Mutating a nanobody against a Rhipicephalus peflin-like protein

The starting design is a nanobody (VHH) that sets all three CDR loops against a largely helical surface of a peflin-like protein from Rhipicephalus.

Target sequence: MDSRVVEEFIRRVGQRRTHPPIYLRTAALVLEFCTIRGATDCDDLLNMGCQAIQYWASVFQEFDLDRSGFVSNRGLEAALRECGYPVTGDLLACLCGVYSKDGRVFVDVFVKVCAVVGSVCP

Starting nanobody: QVQLVESGGGLVQAGDSLRLSCAASGRPIRFFDMGWFRQAPGKERERVASINFNGSSTDYADSVKGRFTISRDNAKRTLYLQMNTLKPEDTAVYYCAASLLFRPPYWGQGTQVTVSS

Modelled complex:
Amino acid sequence: MDSRVVEEFIRRVGQRRTHPPIYLRTAALVLEFCTIRGATDCDDLLNMGCQAIQYWASVFQEFDLDRSGFVSNRGLEAALRECGYPVTGDLLACLCGVYSKDGRVFVDVFVKVCAVVGSVCP
Amino acid sequence: QVQLVESGGGLVQAGDSLRLSCAASGRPIRFFDMGWFRQAPGKERERVASINFNGSSTDYADSVKGRFTISRDNAKRTLYLQMNTLKPEDTAVYYCAASLLFRPPYWGQGTQVTVSS
């Protein structure tokens, strides 16, 4: 993935006041997800990436009921199921082991998890 | 799984209005992008209107702009299409569609709309 494309994506996401800042690795994973889902050119890729961020951030907000900026491991499971991602106990344990910090999953990490899981879902 | 059932179609005169409904079951629709499509005999299915999961973005085919309005009620698990100033060229089977982010849509069975001149 061209780093200039990733940087332009981060710039577009940052212009949207309703989106949290996302880290470079998360941005790259979102764009890889969009490529897997059939983005056809750079402009399509950036637009799909912004749509995915908006969508997953909105899902996260539904499960971040106290507006703390994080969800629990259980909240992560529920949110992934609402996105239509099949979540087995083994998959959840793996995701939490890698991505959860002290039982907490922050919004950038949630977006990253959605991109990774979404890239391997049918 | 989501099941979609359209209703509200029928035979009307040019200039009349109709309101289509799409009842969803199986799961909540609050995270589905949704849309109305139509297919006239001998033609390919075309998008009529779409609305994103939270209702913040809508889009319409040029042929229906200003006449048709898409809306959703996530609490009732229902999608609507208000069709005003109907024309004979609006005659088609109208289909409800729902999809999760970038996934293939679920489709309803369709409801016939016939507009006589």

All structures and binding outcomes here are computed predictions, not measurements. Residues are numbered sequentially along each chain.

In CDR1, Arg27 and Arg30 form salt bridges with target Glu82. Binder Phe31, Phe53 and Leu101, one from each loop, gather around target Tyr55. In CDR3, Phe102 rests on target Phe33, Arg37 and Met48, while Arg103 reaches the target loop at Gly84.

1. Problem: Binder Arg27 bonds to both the side chain and backbone of target Glu82, and binder Phe53 lies against target Tyr55 and Ser58. What do R27N and F53I do together?
Solution: The mutant scores far below the running best, the starting design. No reliable pose emerges. Lost charge pairing and lost aromatic surface could each contribute.

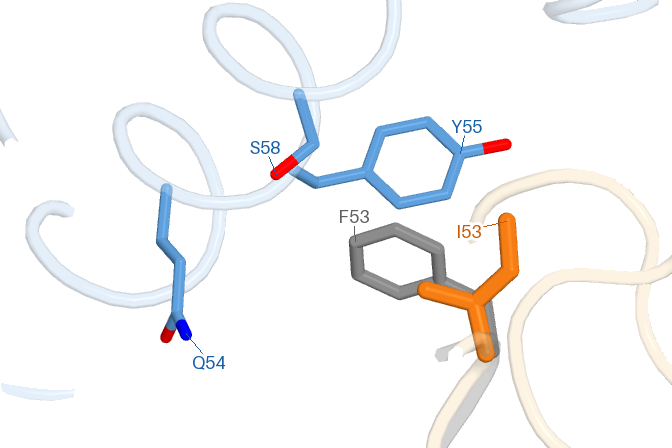
F53I overlaid on the earlier pose, with the old side chain gray, the new one orange, and target Gln54, Tyr55 and Ser58 blue. Here and below, any dashes link polar atoms that lie close in one sampled model; the text counts only contacts that most of the models share.

2. Problem: R27Y replaces an arginine paired with target Glu82, and L100P a leucine that grazes target Tyr55, Glu82, Cys83 and Gly84. How does the pair fare?
Solution: It is predicted to impair binding severely, and its placement is uncertain. Tyrosine cannot form the salt bridge and proline restricts the backbone, so either may be responsible.

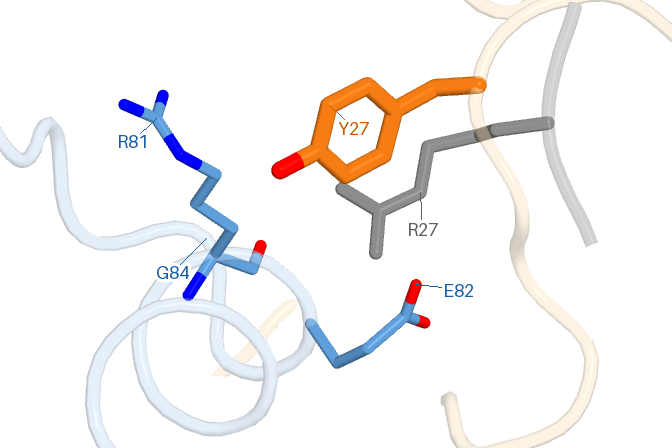
R27Y overlaid on the earlier pose, near target Arg81, Glu82 and Gly84.

3. Problem: Binder Phe31 nestles among target Tyr55, Val59, Glu62 and Glu82, its backbone hydrogen-bonded to that tyrosine. What follows from F31L alone?
Solution: The mutation is predicted to be strongly deleterious, leaving no dependable pose. Leucine is also hydrophobic, which suggests that the ring's size and shape matter.

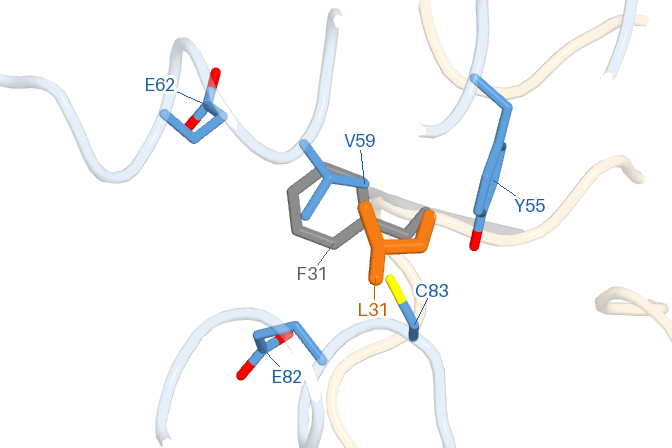
F31L overlaid on the earlier pose, among target Tyr55, Val59, Glu62 and Glu82.

4. Problem: What if F31L, beside target Tyr55, comes with R30Q, which replaces the other arginine paired with target Glu82?
Solution: This mutant scores below the running best, though by less than F31L alone. The missing ring probably still hurts. With the pose unresolved, contacts cannot explain the smaller drop.

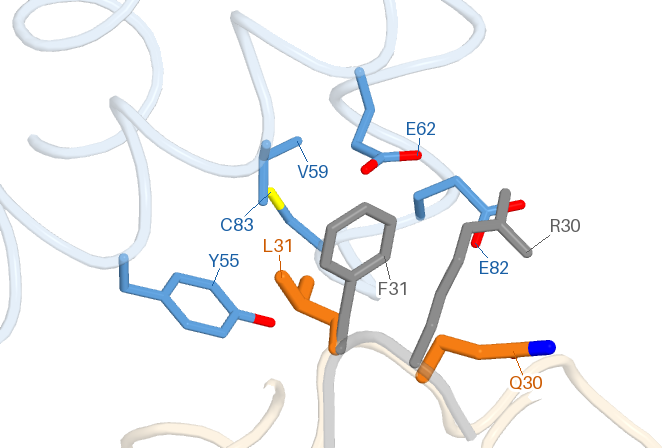
F31L and R30Q overlaid on the earlier pose, with target Tyr55, Glu62 and Glu82.

5. Problem: Binder Arg27 holds target Glu82 through a salt bridge and a hydrogen bond. What does R27Q do by itself?
Solution: It is expected to reduce affinity sharply, and the binder cannot be placed with confidence. Glutamine can still donate hydrogen bonds, so arginine's charge or reach is probably what counts.

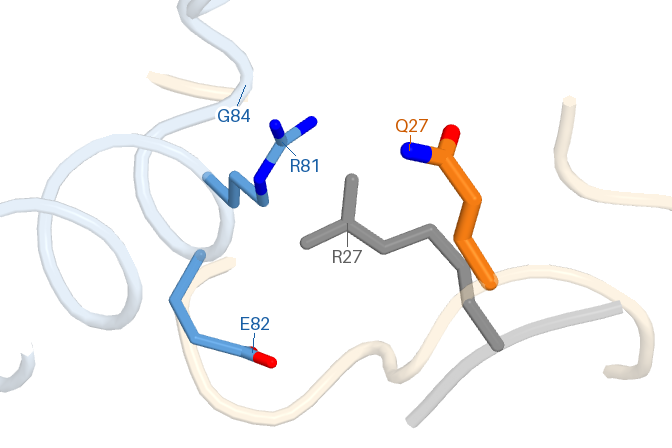
R27Q overlaid on the earlier pose, beside target Arg81, Glu82 and Gly84.

6. Problem: F31D changes the ring lying against target Val59, Glu62 and Glu82, while L100W enlarges a residue that skims target Cys83. What results?
Solution: The mutant scores far below the running best and has no settled pose. Aspartate may be repelled by the two glutamates, and tryptophan may crowd the interface.

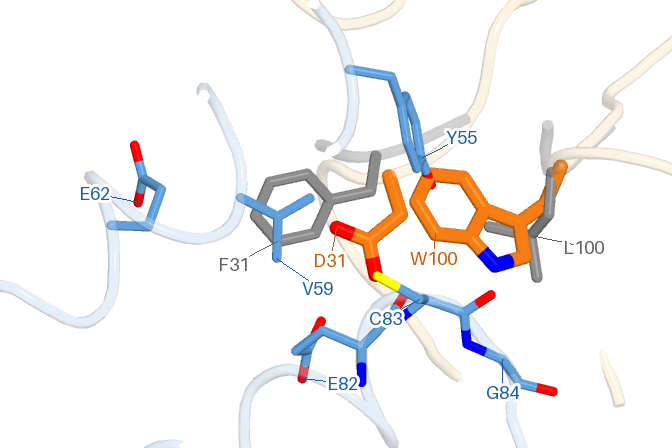
F31D and L100W overlaid on the earlier pose, with target Tyr55, Glu62, Glu82 and Cys83.

7. Problem: Binder Arg27 pairs with target Glu82, and binder Phe102 contacts target Phe33, Arg37 and Met48. What is the effect of R27K with F102L?
Solution: A large loss of affinity is predicted, with no clear binding mode. Charge and hydrophobicity are both preserved, so side-chain shape likely matters at one or both positions.

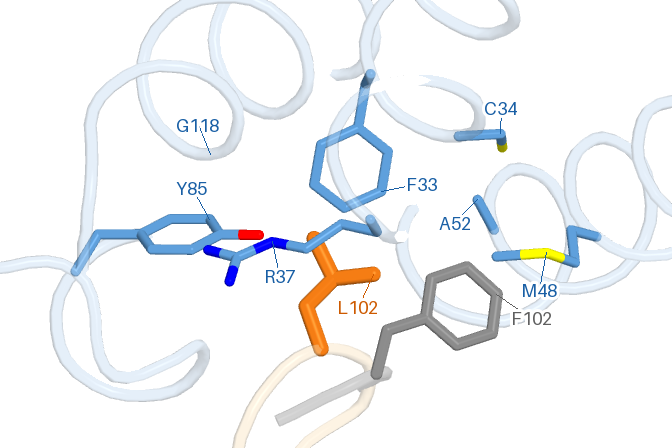
F102L overlaid on the earlier pose, among target Phe33, Arg37, Met48 and Ala52.

8. Problem: F102Y adds a hydroxyl to the ring beside target Phe33 and Met48. R103Y replaces an arginine that bonds to the backbone of target Gly84 but lies near the like-charged target Arg37. How do they score?
Solution: Together they score below the running best. The pose shifts: binder Tyr102 meets target Cys121 and Pro122, hydrogen-bonding to the cysteine's backbone, and binder Tyr103 leans on target Pro86. These contacts apparently do not make up for the original ones.

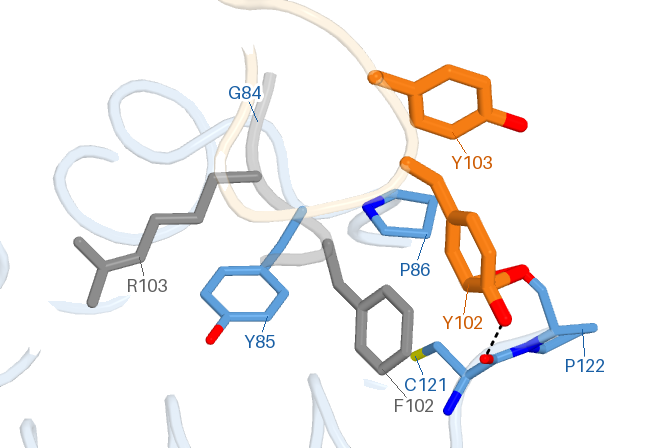
F102Y and R103Y with the old binder overlaid on the new pose, near target Pro86, Cys121 and Pro122.

9. Problem: Binder Phe31 touches target Tyr55 and Val59, and binder Phe102 touches target Phe33 and Met48. What happens with F31N and F102Y?
Solution: The combination is predicted to be highly deleterious. No pose is trustworthy, but added polarity at either largely hydrophobic contact is a plausible cause.

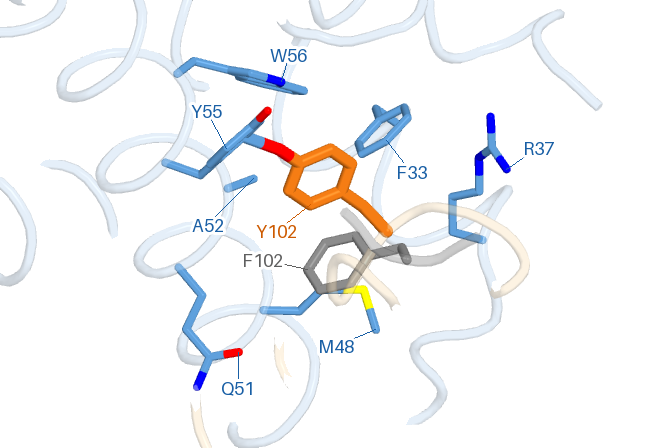
F102Y with target Phe33, Arg37, Met48 and Tyr55.

10. Problem: F31W enlarges the ring against target Tyr55, and R103E reverses a charge near target Arg37 and Gly84. Which way does the prediction move?
Solution: Predicted binding is greatly impaired, and the pose is undetermined. Any benefit from relieving repulsion may be outweighed by tryptophan's bulk or by losing the hydrogen bond to target Gly84.

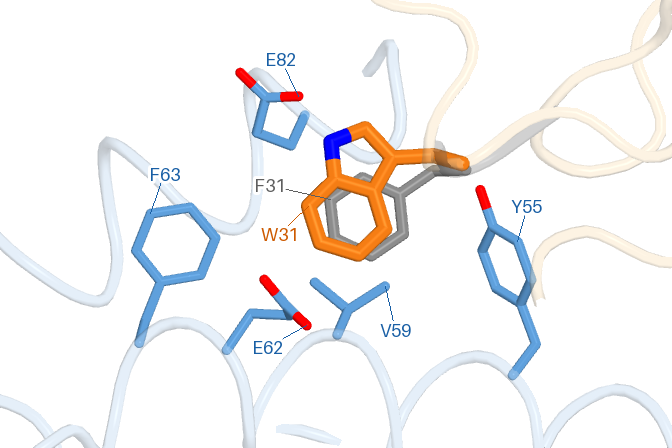
F31W overlaid on the earlier pose, among target Tyr55, Val59, Glu62 and Phe63.

11. Problem: Binder Leu101 sits against target Phe33, Ala52, Tyr55 and Trp56, with binder Phe102 alongside on target Met48. What do L101R and F102Y bring?
Solution: They are expected to reduce affinity. In a changed pose, binder Arg101 only brushes target Pro122, and binder Tyr102 moves onto target Gly84, Tyr85 and Pro86. The original hydrophobic patch may disfavor the charge, the hydroxyl or both.

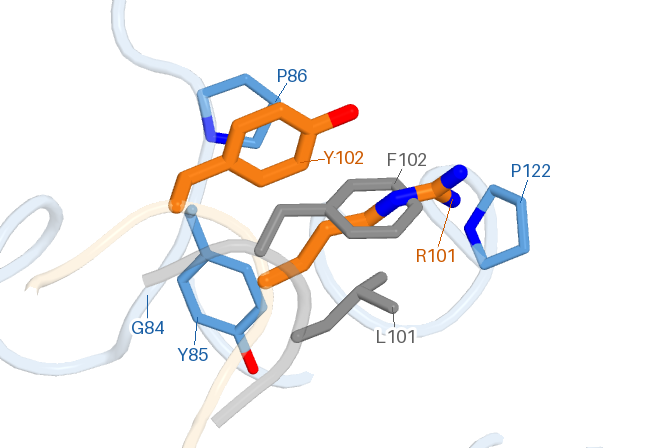
L101R and F102Y with the old binder overlaid on the new pose, near target Gly84, Tyr85, Pro86 and Pro122.

12. Problem: Binder Ser56 lightly touches target Gln54, and binder Arg103 bonds to the backbone of target Gly84. Where do S56N and R103F leave the design?
Solution: It scores far below the running best, without a convincing pose. Phenylalanine's side chain cannot hydrogen-bond, a possible cause, though S56N may share the blame.

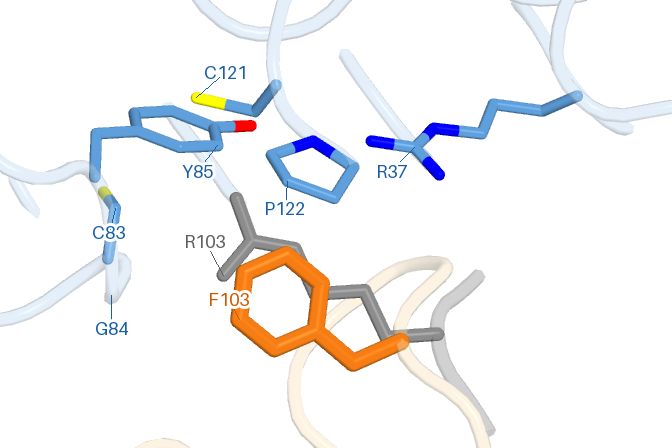
R103F overlaid on the earlier pose, near target Arg37, Gly84 and Tyr85.

13. Problem: F31Q replaces the ring against target Tyr55 and Val59, and R103H shortens the residue reaching target Gly84. What is the outcome?
Solution: Affinity is expected to fall steeply, and no reliable contacts can be read. Losing the ring may suffice, as F31L suggests, so histidine's share is unknown.

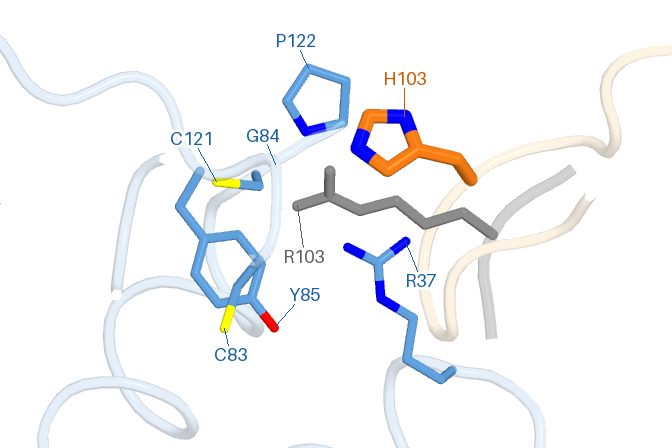
R103H overlaid on the earlier pose, near target Arg37, Gly84 and Pro122.

14. Problem: Binder Ser57, in CDR2, makes no lasting contact with the target. What does S57D do?
Solution: It is predicted to improve binding, and this mutant becomes the running best. Asp57 has no steady target partner either. Elsewhere, binder Leu100 settles against target Cys83, and binder Arg27 loses its salt bridge to target Glu82. The contacts do not explain the gain, which may be indirect.

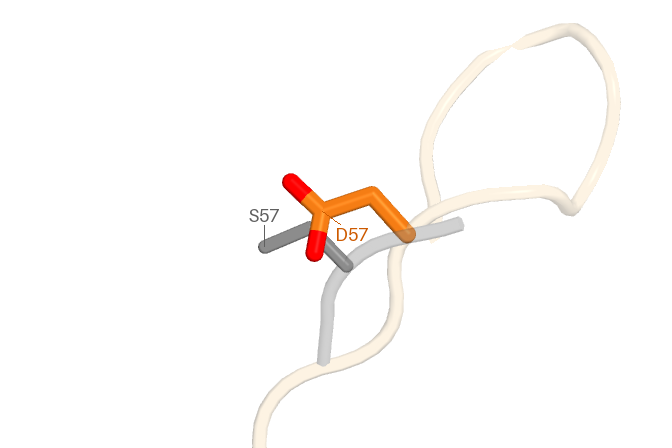
S57D, with no target residue near enough to be drawn.

15. Problem: With S57D carried forward, binder Leu101 still contacts target Phe33, Ala52, Tyr55 and Trp56. How does L101P compare?
Solution: It scores below the running best and is set aside. Pro101 retains only target Tyr55. Binder Arg27 regains its salt bridge, and binder Phe102 trades packing against target Arg37 for Ala52. However, binder Phe31 loses its backbone hydrogen bond, and binder Leu100 loosens from target Cys83. Reduced hydrophobic contact probably contributes to the decline.

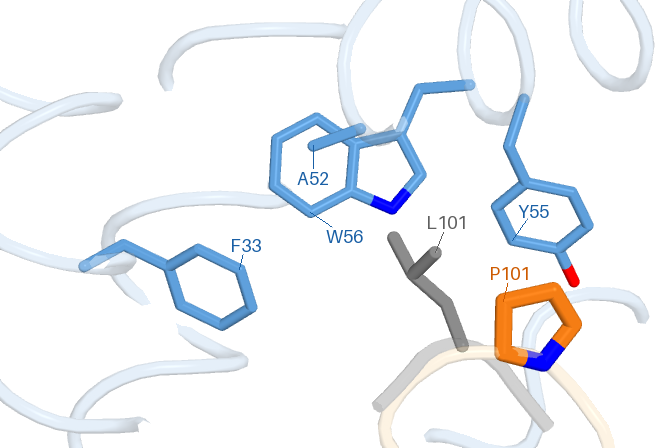
L101P with target Phe33, Ala52, Tyr55 and Trp56.

16. Problem: F53W enlarges the ring on target Tyr55 and Ser58, while L101P again replaces the leucine on target Phe33, Ala52, Tyr55 and Trp56. How does the pair fare in the S57D design?
Solution: It is predicted to be beneficial and gives the new running best. Trp53 keeps both contacts and adds target Gln54, while Pro101 touches only target Tyr55. Binder Arg27 and Phe102 change as in the previous mutant. Binder Phe31 gains target Ser58 but loses its backbone hydrogen bond, and binder Arg30 gives up its salt bridge to target Glu82. Since L101P alone is deleterious, F53W makes the difference, probably through its broader ring. Whether tryptophan needs the proline is untested.

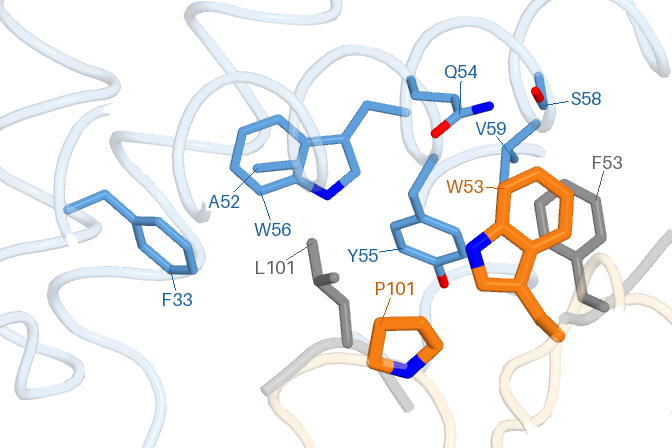
F53W and L101P with target Phe33, Gln54, Tyr55, Trp56 and Ser58.

The best design overall carries F53W, S57D and L101P. It scores far above the start, and its interface is predicted with confidence.

Final nanobody: QVQLVESGGGLVQAGDSLRLSCAASGRPIRFFDMGWFRQAPGKERERVASINWNGSDTDYADSVKGRFTISRDNAKRTLYLQMNTLKPEDTAVYYCAASLPFRPPYWGQGTQVTVSS

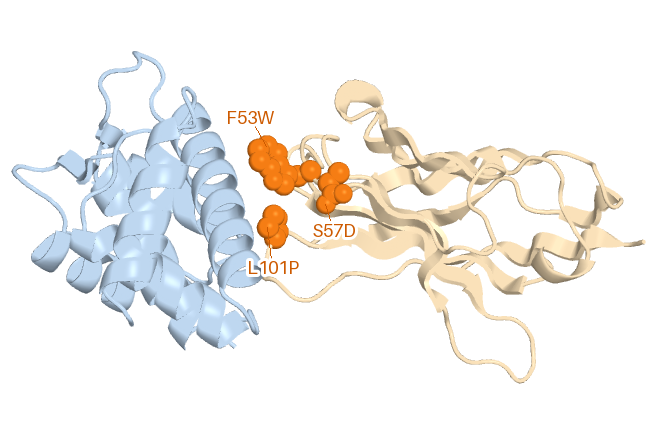
The whole final complex, with the target pale blue, the binder pale orange, and the side chains changed by F53W, S57D and L101P as orange spheres.

For this target, the predictions favor aromatic side chains along the helix bearing Tyr55: phenylalanine at binder position 31 and tryptophan at 53. Binder Phe102 covers the hydrophobic patch of target Phe33, Met48 and Ala52, and binder Leu100 meets target Cys83. Aspartate is favored at binder position 57 for unclear reasons, while proline at 101 is supported only alongside Trp53.

Around this core, the favored design uses arginines. Binder Arg27 pairs with target Glu82, and binder Arg30 with target Glu62. Binder Arg103 lies on target Tyr85 and hydrogen-bonds to the backbones of target Gly84 and Pro122.

The predictions argue most directly against replacing binder Phe31 or Arg27, where single mutations are very costly. Every mutant altering binder Phe102 or Arg103 also scores lower, so those are best kept too, though neither is ever changed alone.